Student: How can a binder cover a site on uridine phosphorylase that mixes greasy side chains, charged groups and a strand with backbone hydrogen bonds to satisfy?

Target sequence: MPQNYIAMKKYFPSSELIINEDGSVFHLHLKPEMLADKVILVGDPGRVALVASHFENKECEVESREFKTITGTYKGKRITVVSTGIGCDNIDIVVNELDALANIDFGTREEKENFRQLELVRIGTCGGCNPTLR

Starting minibinder: PEKYEVEAVEYDEDGKKRPVTVSVEVLDEDEDIVLLETEDEDLMFLANVPPARNLRIVIFKKKIRGIKLYIFIIFYSN

Co-folded model of the target and the binder:
């Protein structure tokens, strides 16, 4: 029984978290061990390959539709680069699945007691203009 | 190796802002690849952006459960 005050952990049923037969998340096709704590989000798979070409080594490479992921090492730091595709809905999908990979035990479907400290960085660029905050 | 600093502004979820210094190191001029580092030692990443000393950077910081999400908007002039 997971329900008690001190040790309560949220449970994620299949209606909230889809895990493929191979243990990977539904869209990204990543397993928890493939994800570094430092994550770079880029717009398309080509940018994933470009960023990862500067990695010292590559641990894994996964591609499913618009979602490409490479995990590797740069300056001794483990880094994952993931393409989100276009649109706000795609970014939400990626962030939700990365959260699940980091913070949900896929065997029990329960929220972990200690969360990983993921740092996600998304980069947008605007050439030839001054920044205008809205 | 060419390395320089630019000033950025970071906004949190409440709209409060603070200045942040971003270090820019040019890794590949032909492919416009730079390494961006902030004063926070835990925030270092590769970016596909033209290396320029006139970069202006705005950072939006967001927290989602145990995730720190940073959105960098990088402005440059040709």
């Amino acid at each position: 029984m997971p329900q008690n005050y001190i040790a309560m952990k949220k449970y994620f049923p299949s209606s909230e978290l889809i895990i493929n037969e191979d243990g990977s998340v539904f869209h990204l096709h990543l397993k928890p061990e493939m994800l570094a704590d430092k994550v770079i989000l880029v717009g398309d798979p080509g940018r994933v390959a470009l960023v990862a070409s500067h990695f010292e080594n590559k641990e894994c490479e996964v591609e499913s539709r618009e979602f490409k992921t490479i995990t590797g090492t740069y300056k001794g730091k483990r880094i994952t680069v993931v393409s989100t595709g276009i649109g706000c809905d795609n970014i939400d999908i990626v962030v939700n699945e990365l959260d699940a990979l980091a913070n949900i035990d896929f065997g029990t479907r329960e929220e972990k007691e200690n969360f990983r400290q993921l740092e996600l960085v998304r980069i947008g660029t605007c050439g030839g203009c001054n920044p205008t905050l809205r | 190796p060419e390395k320089y600093e630019v000033e950025a502004v970071e906004y949190d979820e409440d709209g409060k802002k603070r200045p942040v210094t971003v270090s820019v190191e040019v890794l590949d001029e032909d492919e416009d690849i730079v390494l961006l580092e902030t004063e926070d030692e835990d925030l270092m990443f590769l970016a596909n952006v033209p290396p320029a000393r006139n970069l202006r950077i705005v950072i939006f910081k967001k927290k989602i459960r145990g995730i720190k999400l940073y959105i960098f908007i990088i402005f440059y002039s040709n």

Tutor: The starting design pairs its last strand with target residues 118 to 128, and lays other strands against the target helix carrying L50 and H54. All structures here are computed, so every binding effect is a prediction rather than a measurement. Each round is compared with the baseline, the best design so far, and changes are always in the binder.

Student: Should E25W+I33L+K68R be avoided?

Tutor: Yes, predicted binding drops. R68 gains a salt bridge to target E119, but W25 gives up one to target K75, and L33 loses target L50. Binder L46 also slips off target F55 and Y74. The losses apparently outweigh the gain.

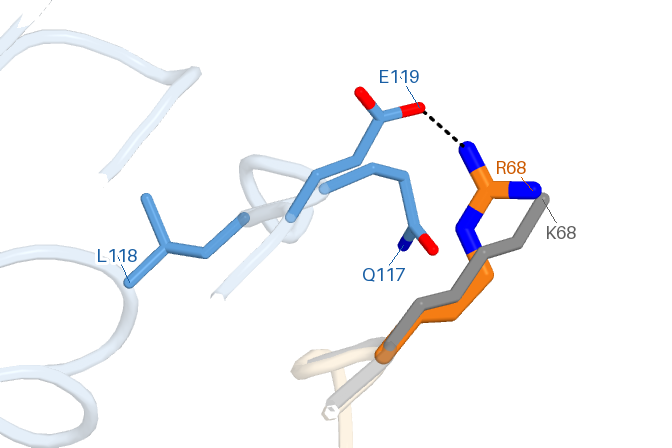
K68R beside target Q117, L118 and E119, with the old side chain gray, the new one orange and the target blue. These views use one predicted model apiece and draw its polar contacts as dashes; only those that persist from model to model count as bonds in the text.

Student: Is binding gained or reduced with L35E+L46I?

Tutor: Gained, by a large predicted margin, making this the baseline. L35 only rested against target Y74 and K75; E35 hydrogen-bonds to the tyrosine and forms a salt bridge with the lysine. I46 keeps leucine's contacts with target V51, F55 and Y74. The polar pairing is a plausible cause, though neither change is tested alone.

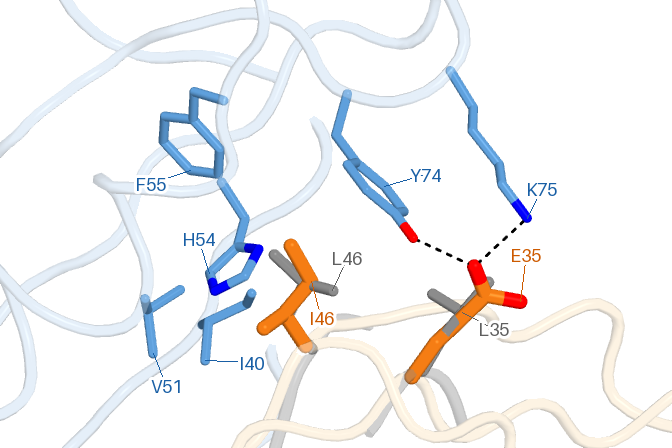
L35E+L46I among target I40, V51, H54, F55, Y74 and K75.

Student: True or false: D28E+I46G weakens binding.

Tutor: True, it is predicted to be far weaker, with no reliable bound arrangement. D28 only grazed target H54, whereas I46 nestled against target V51, F55 and Y74. Glycine probably leaves that hydrophobic patch uncovered and loosens the strand.

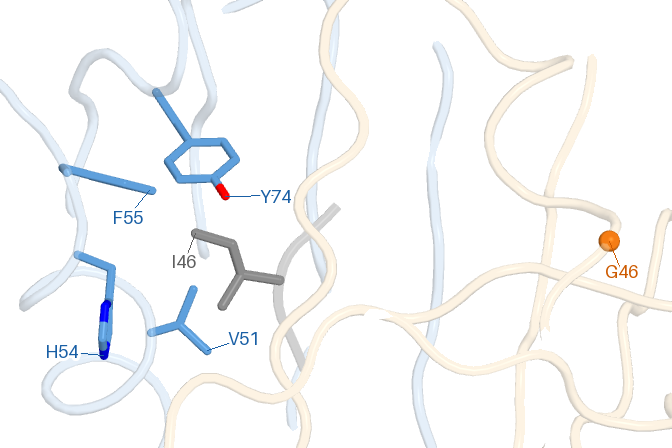
I46G overlaid on the baseline pose, near target V51, H54, F55 and Y74.

Student: Say what I33S+F45Y+I74H+Y76L does to the interaction.

Tutor: It loosens the modeled interaction drastically, leaving the binder's placement uncertain. I33 covered target L50 and H54, and F45 covered target I40, V121 and I123. Adding hydroxyls to these largely greasy spots may be costly, but the pairing strand changes too.

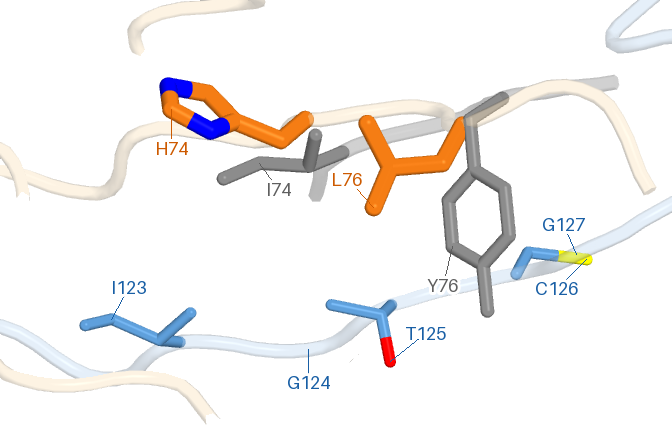
I74H+Y76L overlaid on the baseline pose, along target I123 to G127.

Student: Should E13D+E35A+I46L+I64F be avoided?

Tutor: Yes, expected binding falls. A35 still touches target Y74, but loses the hydrogen bond and the bridge to target K75, which may explain the drop. L46 trades target F55 for H54, while D13 and F64 make no lasting contact.

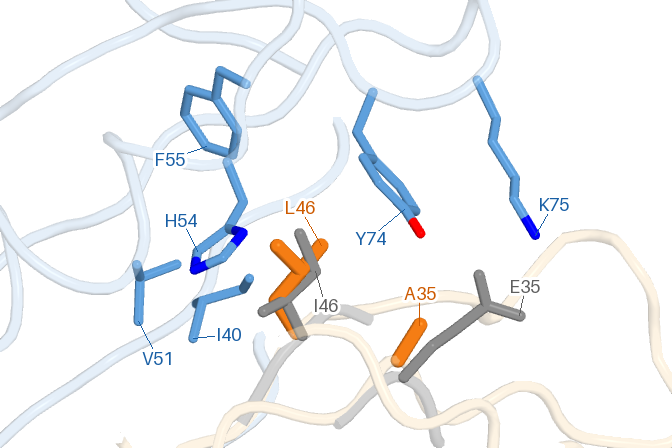
E35A+I46L near target V51, H54, F55, Y74 and K75.

Student: Is binding gained or reduced with I67V+F72Y?

Tutor: Reduced, sharply, in the prediction. V67 still meets target D99, L118 and L120, while Y72 keeps its backbone bonds and adds target I123. The contacts don't explain this loss.

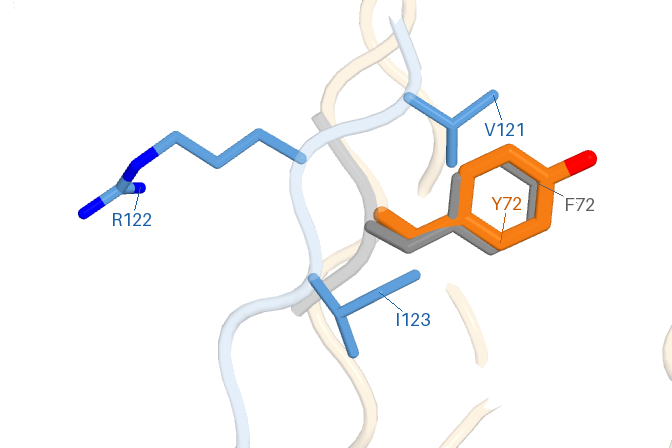
F72Y beside target V121, R122 and I123.

Student: True or false: I33L+F45K+N48E makes a weaker binder.

Tutor: True, computed binding is much weaker, and no dependable complex emerges. N48 had hydrogen-bonded to target R47. Lysine puts a charge where F45 met the hydrophobic target residues I40, V121 and I123, a likely penalty, though not an isolated one.

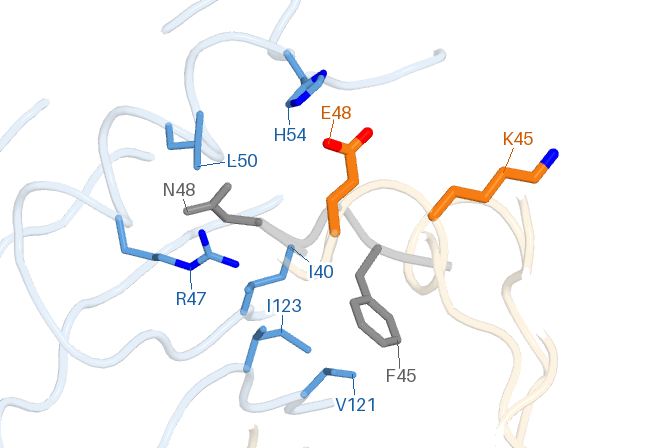
F45K+N48E with target I40, R47, V121 and I123.

Student: Say what E25V+E35L+M44I+N48L does to the interaction.

Tutor: It is predicted to loosen it greatly. Both salt bridges to target K75 disappear, as do the hydrogen bonds to target Y74 and R47. L48 lies against target R47, L50 and V51, seemingly too little compensation.

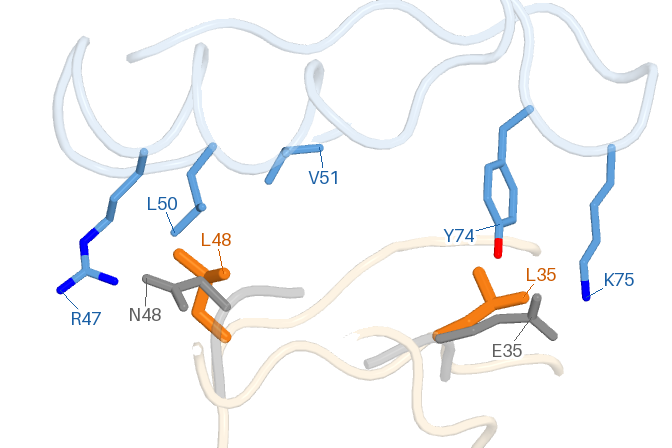
E35L+N48L with target R47, L50, V51, Y74 and K75.

Student: Should E35K+L43K+I73S be avoided?

Tutor: Yes, modeled binding plunges. K35 now faces the positive target K75, and binder E25 loses its bridge there too. K43 pairs with target E119 but sits near target K38. Charge repulsion probably contributes.

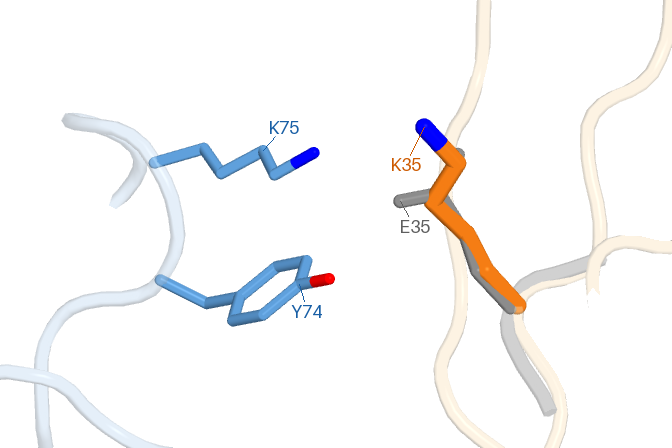
E35K beside target Y74 and K75.

Student: Is binding gained or reduced with E31D+N48P+I71T?

Tutor: Gained, by prediction, and all three changes enter the baseline. P48 exchanges the hydrogen bond to target R47 for packing against target V42, R47 and V51. T71 settles onto target R122, which I71 only brushed, and D31 stays on target L50. Proline's compact ring may fit well, but the credit belongs to the set.

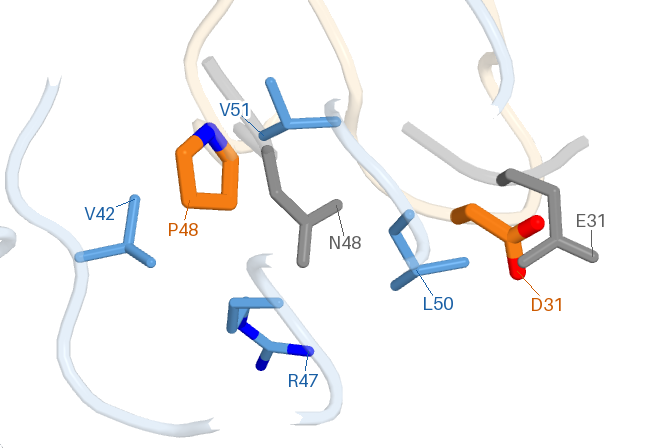
E31D+N48P among target V42, R47, L50 and V51.

Student: True or false: D42M+P48Y+F72D weakens binding.

Tutor: True, expected binding is far weaker, without a trustworthy docking position. Aspartate brings charge to where F72 covered target V121 and I123, and tyrosine may be too bulky for proline's niche. D42 had little contact to lose.

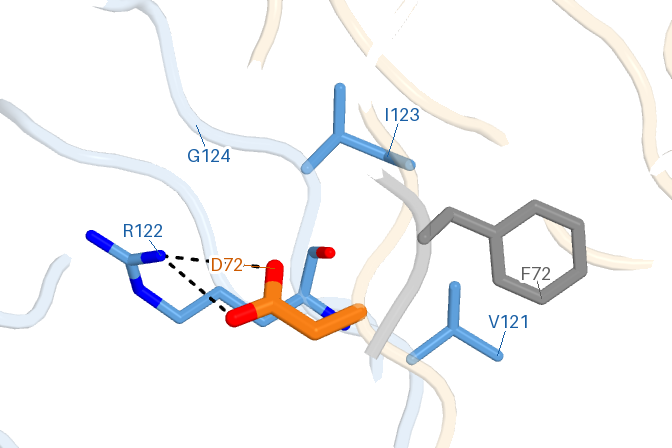
F72D beside target V121, R122, I123 and G124.

Student: Say what D31Y+F75Y does to the interaction.

Tutor: It loosens the predicted interaction. Y31 still touches target L50 and Y75 still touches target C126, so the contacts offer no clear reason.

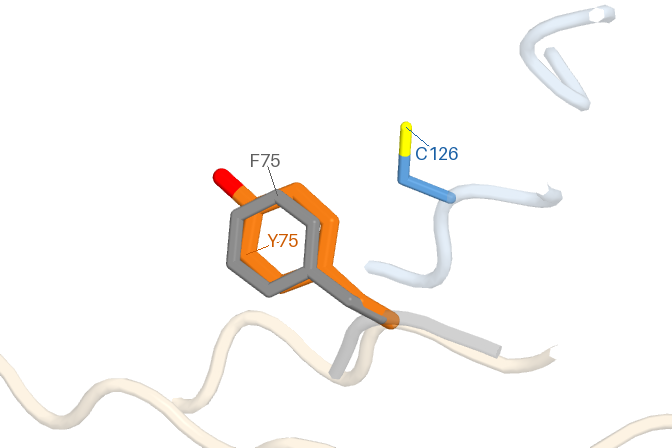
F75Y beside target C126.

Student: Should M44Y+L69E be avoided?

Tutor: Yes, computed binding drops steeply. Y44 keeps target Y74 and K77 but loses K75. E69 remains against target L120, where a carboxylate is presumably a poorer neighbor than leucine.

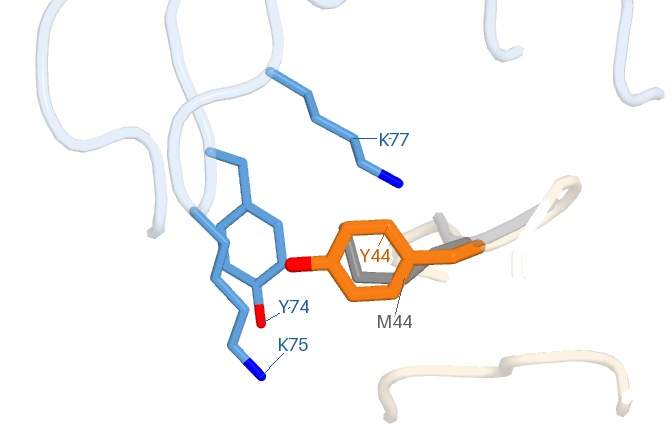
M44Y near target Y74, K75 and K77.

Student: Is binding gained or reduced with D30E+L36I+T38L+M44S?

Tutor: Gained, in the model, so this becomes the baseline. Positions 30, 36 and 38 have no stable target contact before or after, and S44 gives up methionine's packing against target Y74, K75 and K77. Binder D28 and I46 now rest on target H54, while F45 leaves target I40. The benefit may be indirect; the contacts don't settle it.

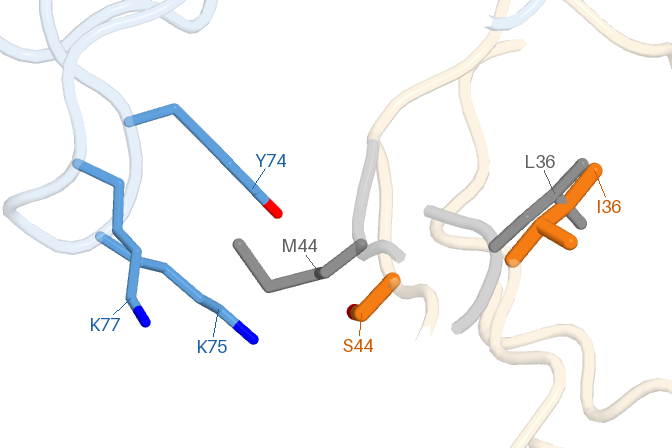
L36I+M44S with target Y74, K75 and K77.

Student: True or false: L27I+I33V+S44A+I73L makes a weaker binder.

Tutor: False; predicted binding barely shifts, and the baseline stays. I27 picks up target H54, V33 loses target V51 while keeping L50 and H54, and positions 44 and 73 hardly engage. These mild changes may be harmless or may cancel out.

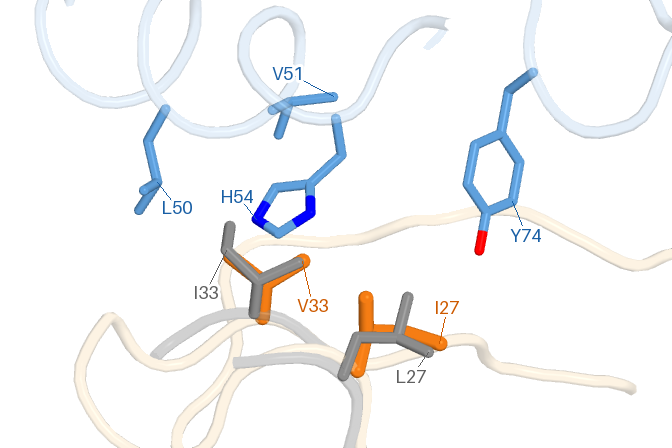
L27I+I33V near target L50, V51, H54 and Y74.

Student: Say what E35M+V49Y+Y70V+N78T does to the interaction.

Tutor: It loosens the modeled interaction severely. M35 touches target Y74 but lacks glutamate's hydrogen bond and its bridge to target K75, a plausible cost. V70 keeps its backbone bonds, Y49 and T78 find no steady partner, and binder F72 loses target I123.

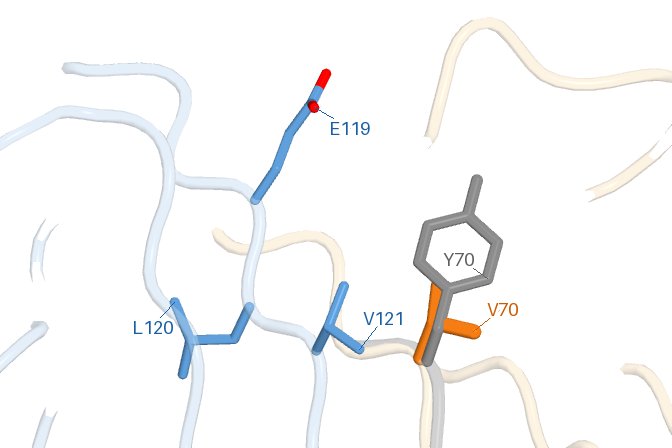
Y70V beside target E119, L120 and V121.

Student: Which design comes out best overall?

Tutor: The one carrying L35E+L46I, E31D+N48P+I71T and D30E+L36I+T38L+M44S. It is predicted to bind far better than the start, with a confidently modeled interface.

Final sequence: PEKYEVEAVEYDEDGKKRPVTVSVEVLDEEDDIVEIELEDEDLSFIAPVPPARNLRIVIFKKKIRGIKLYTFIIFYSN

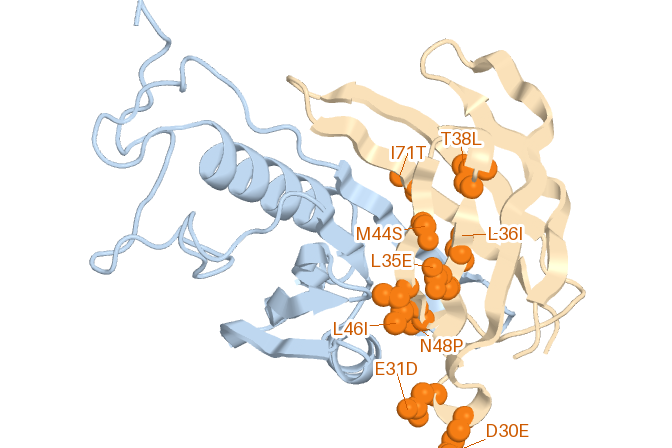
The final complex, with the target pale blue, the binder pale orange and side chains that differ from the start as orange spheres.

Student: So what does this target want from a binder?

Tutor: The predictions favor a strand whose residues 68, 70, 72, 74 and 76 pair through their backbone with target L118 to C126. Hydrophobic side chains flank it: binder F45 and F72 on target V121 and I123, and binder I67 and L69 on target L120. Against the target helix, they favor branched hydrophobic residues at 33 and 46, and compact proline at 48. Among the polar contacts, they favor glutamate at 35 for target Y74 and K75, while binder R65, never varied, bridges to target D99 and E111.

Because changes always come in groups, each preference is an inference. With that caution, the predictions argue against replacing E35, putting charge at 45, 69 or 72, or stripping the side chain from 46. Even swapping phenylalanine for tyrosine at 45, 72 or 75 appears only in designs expected to bind more weakly.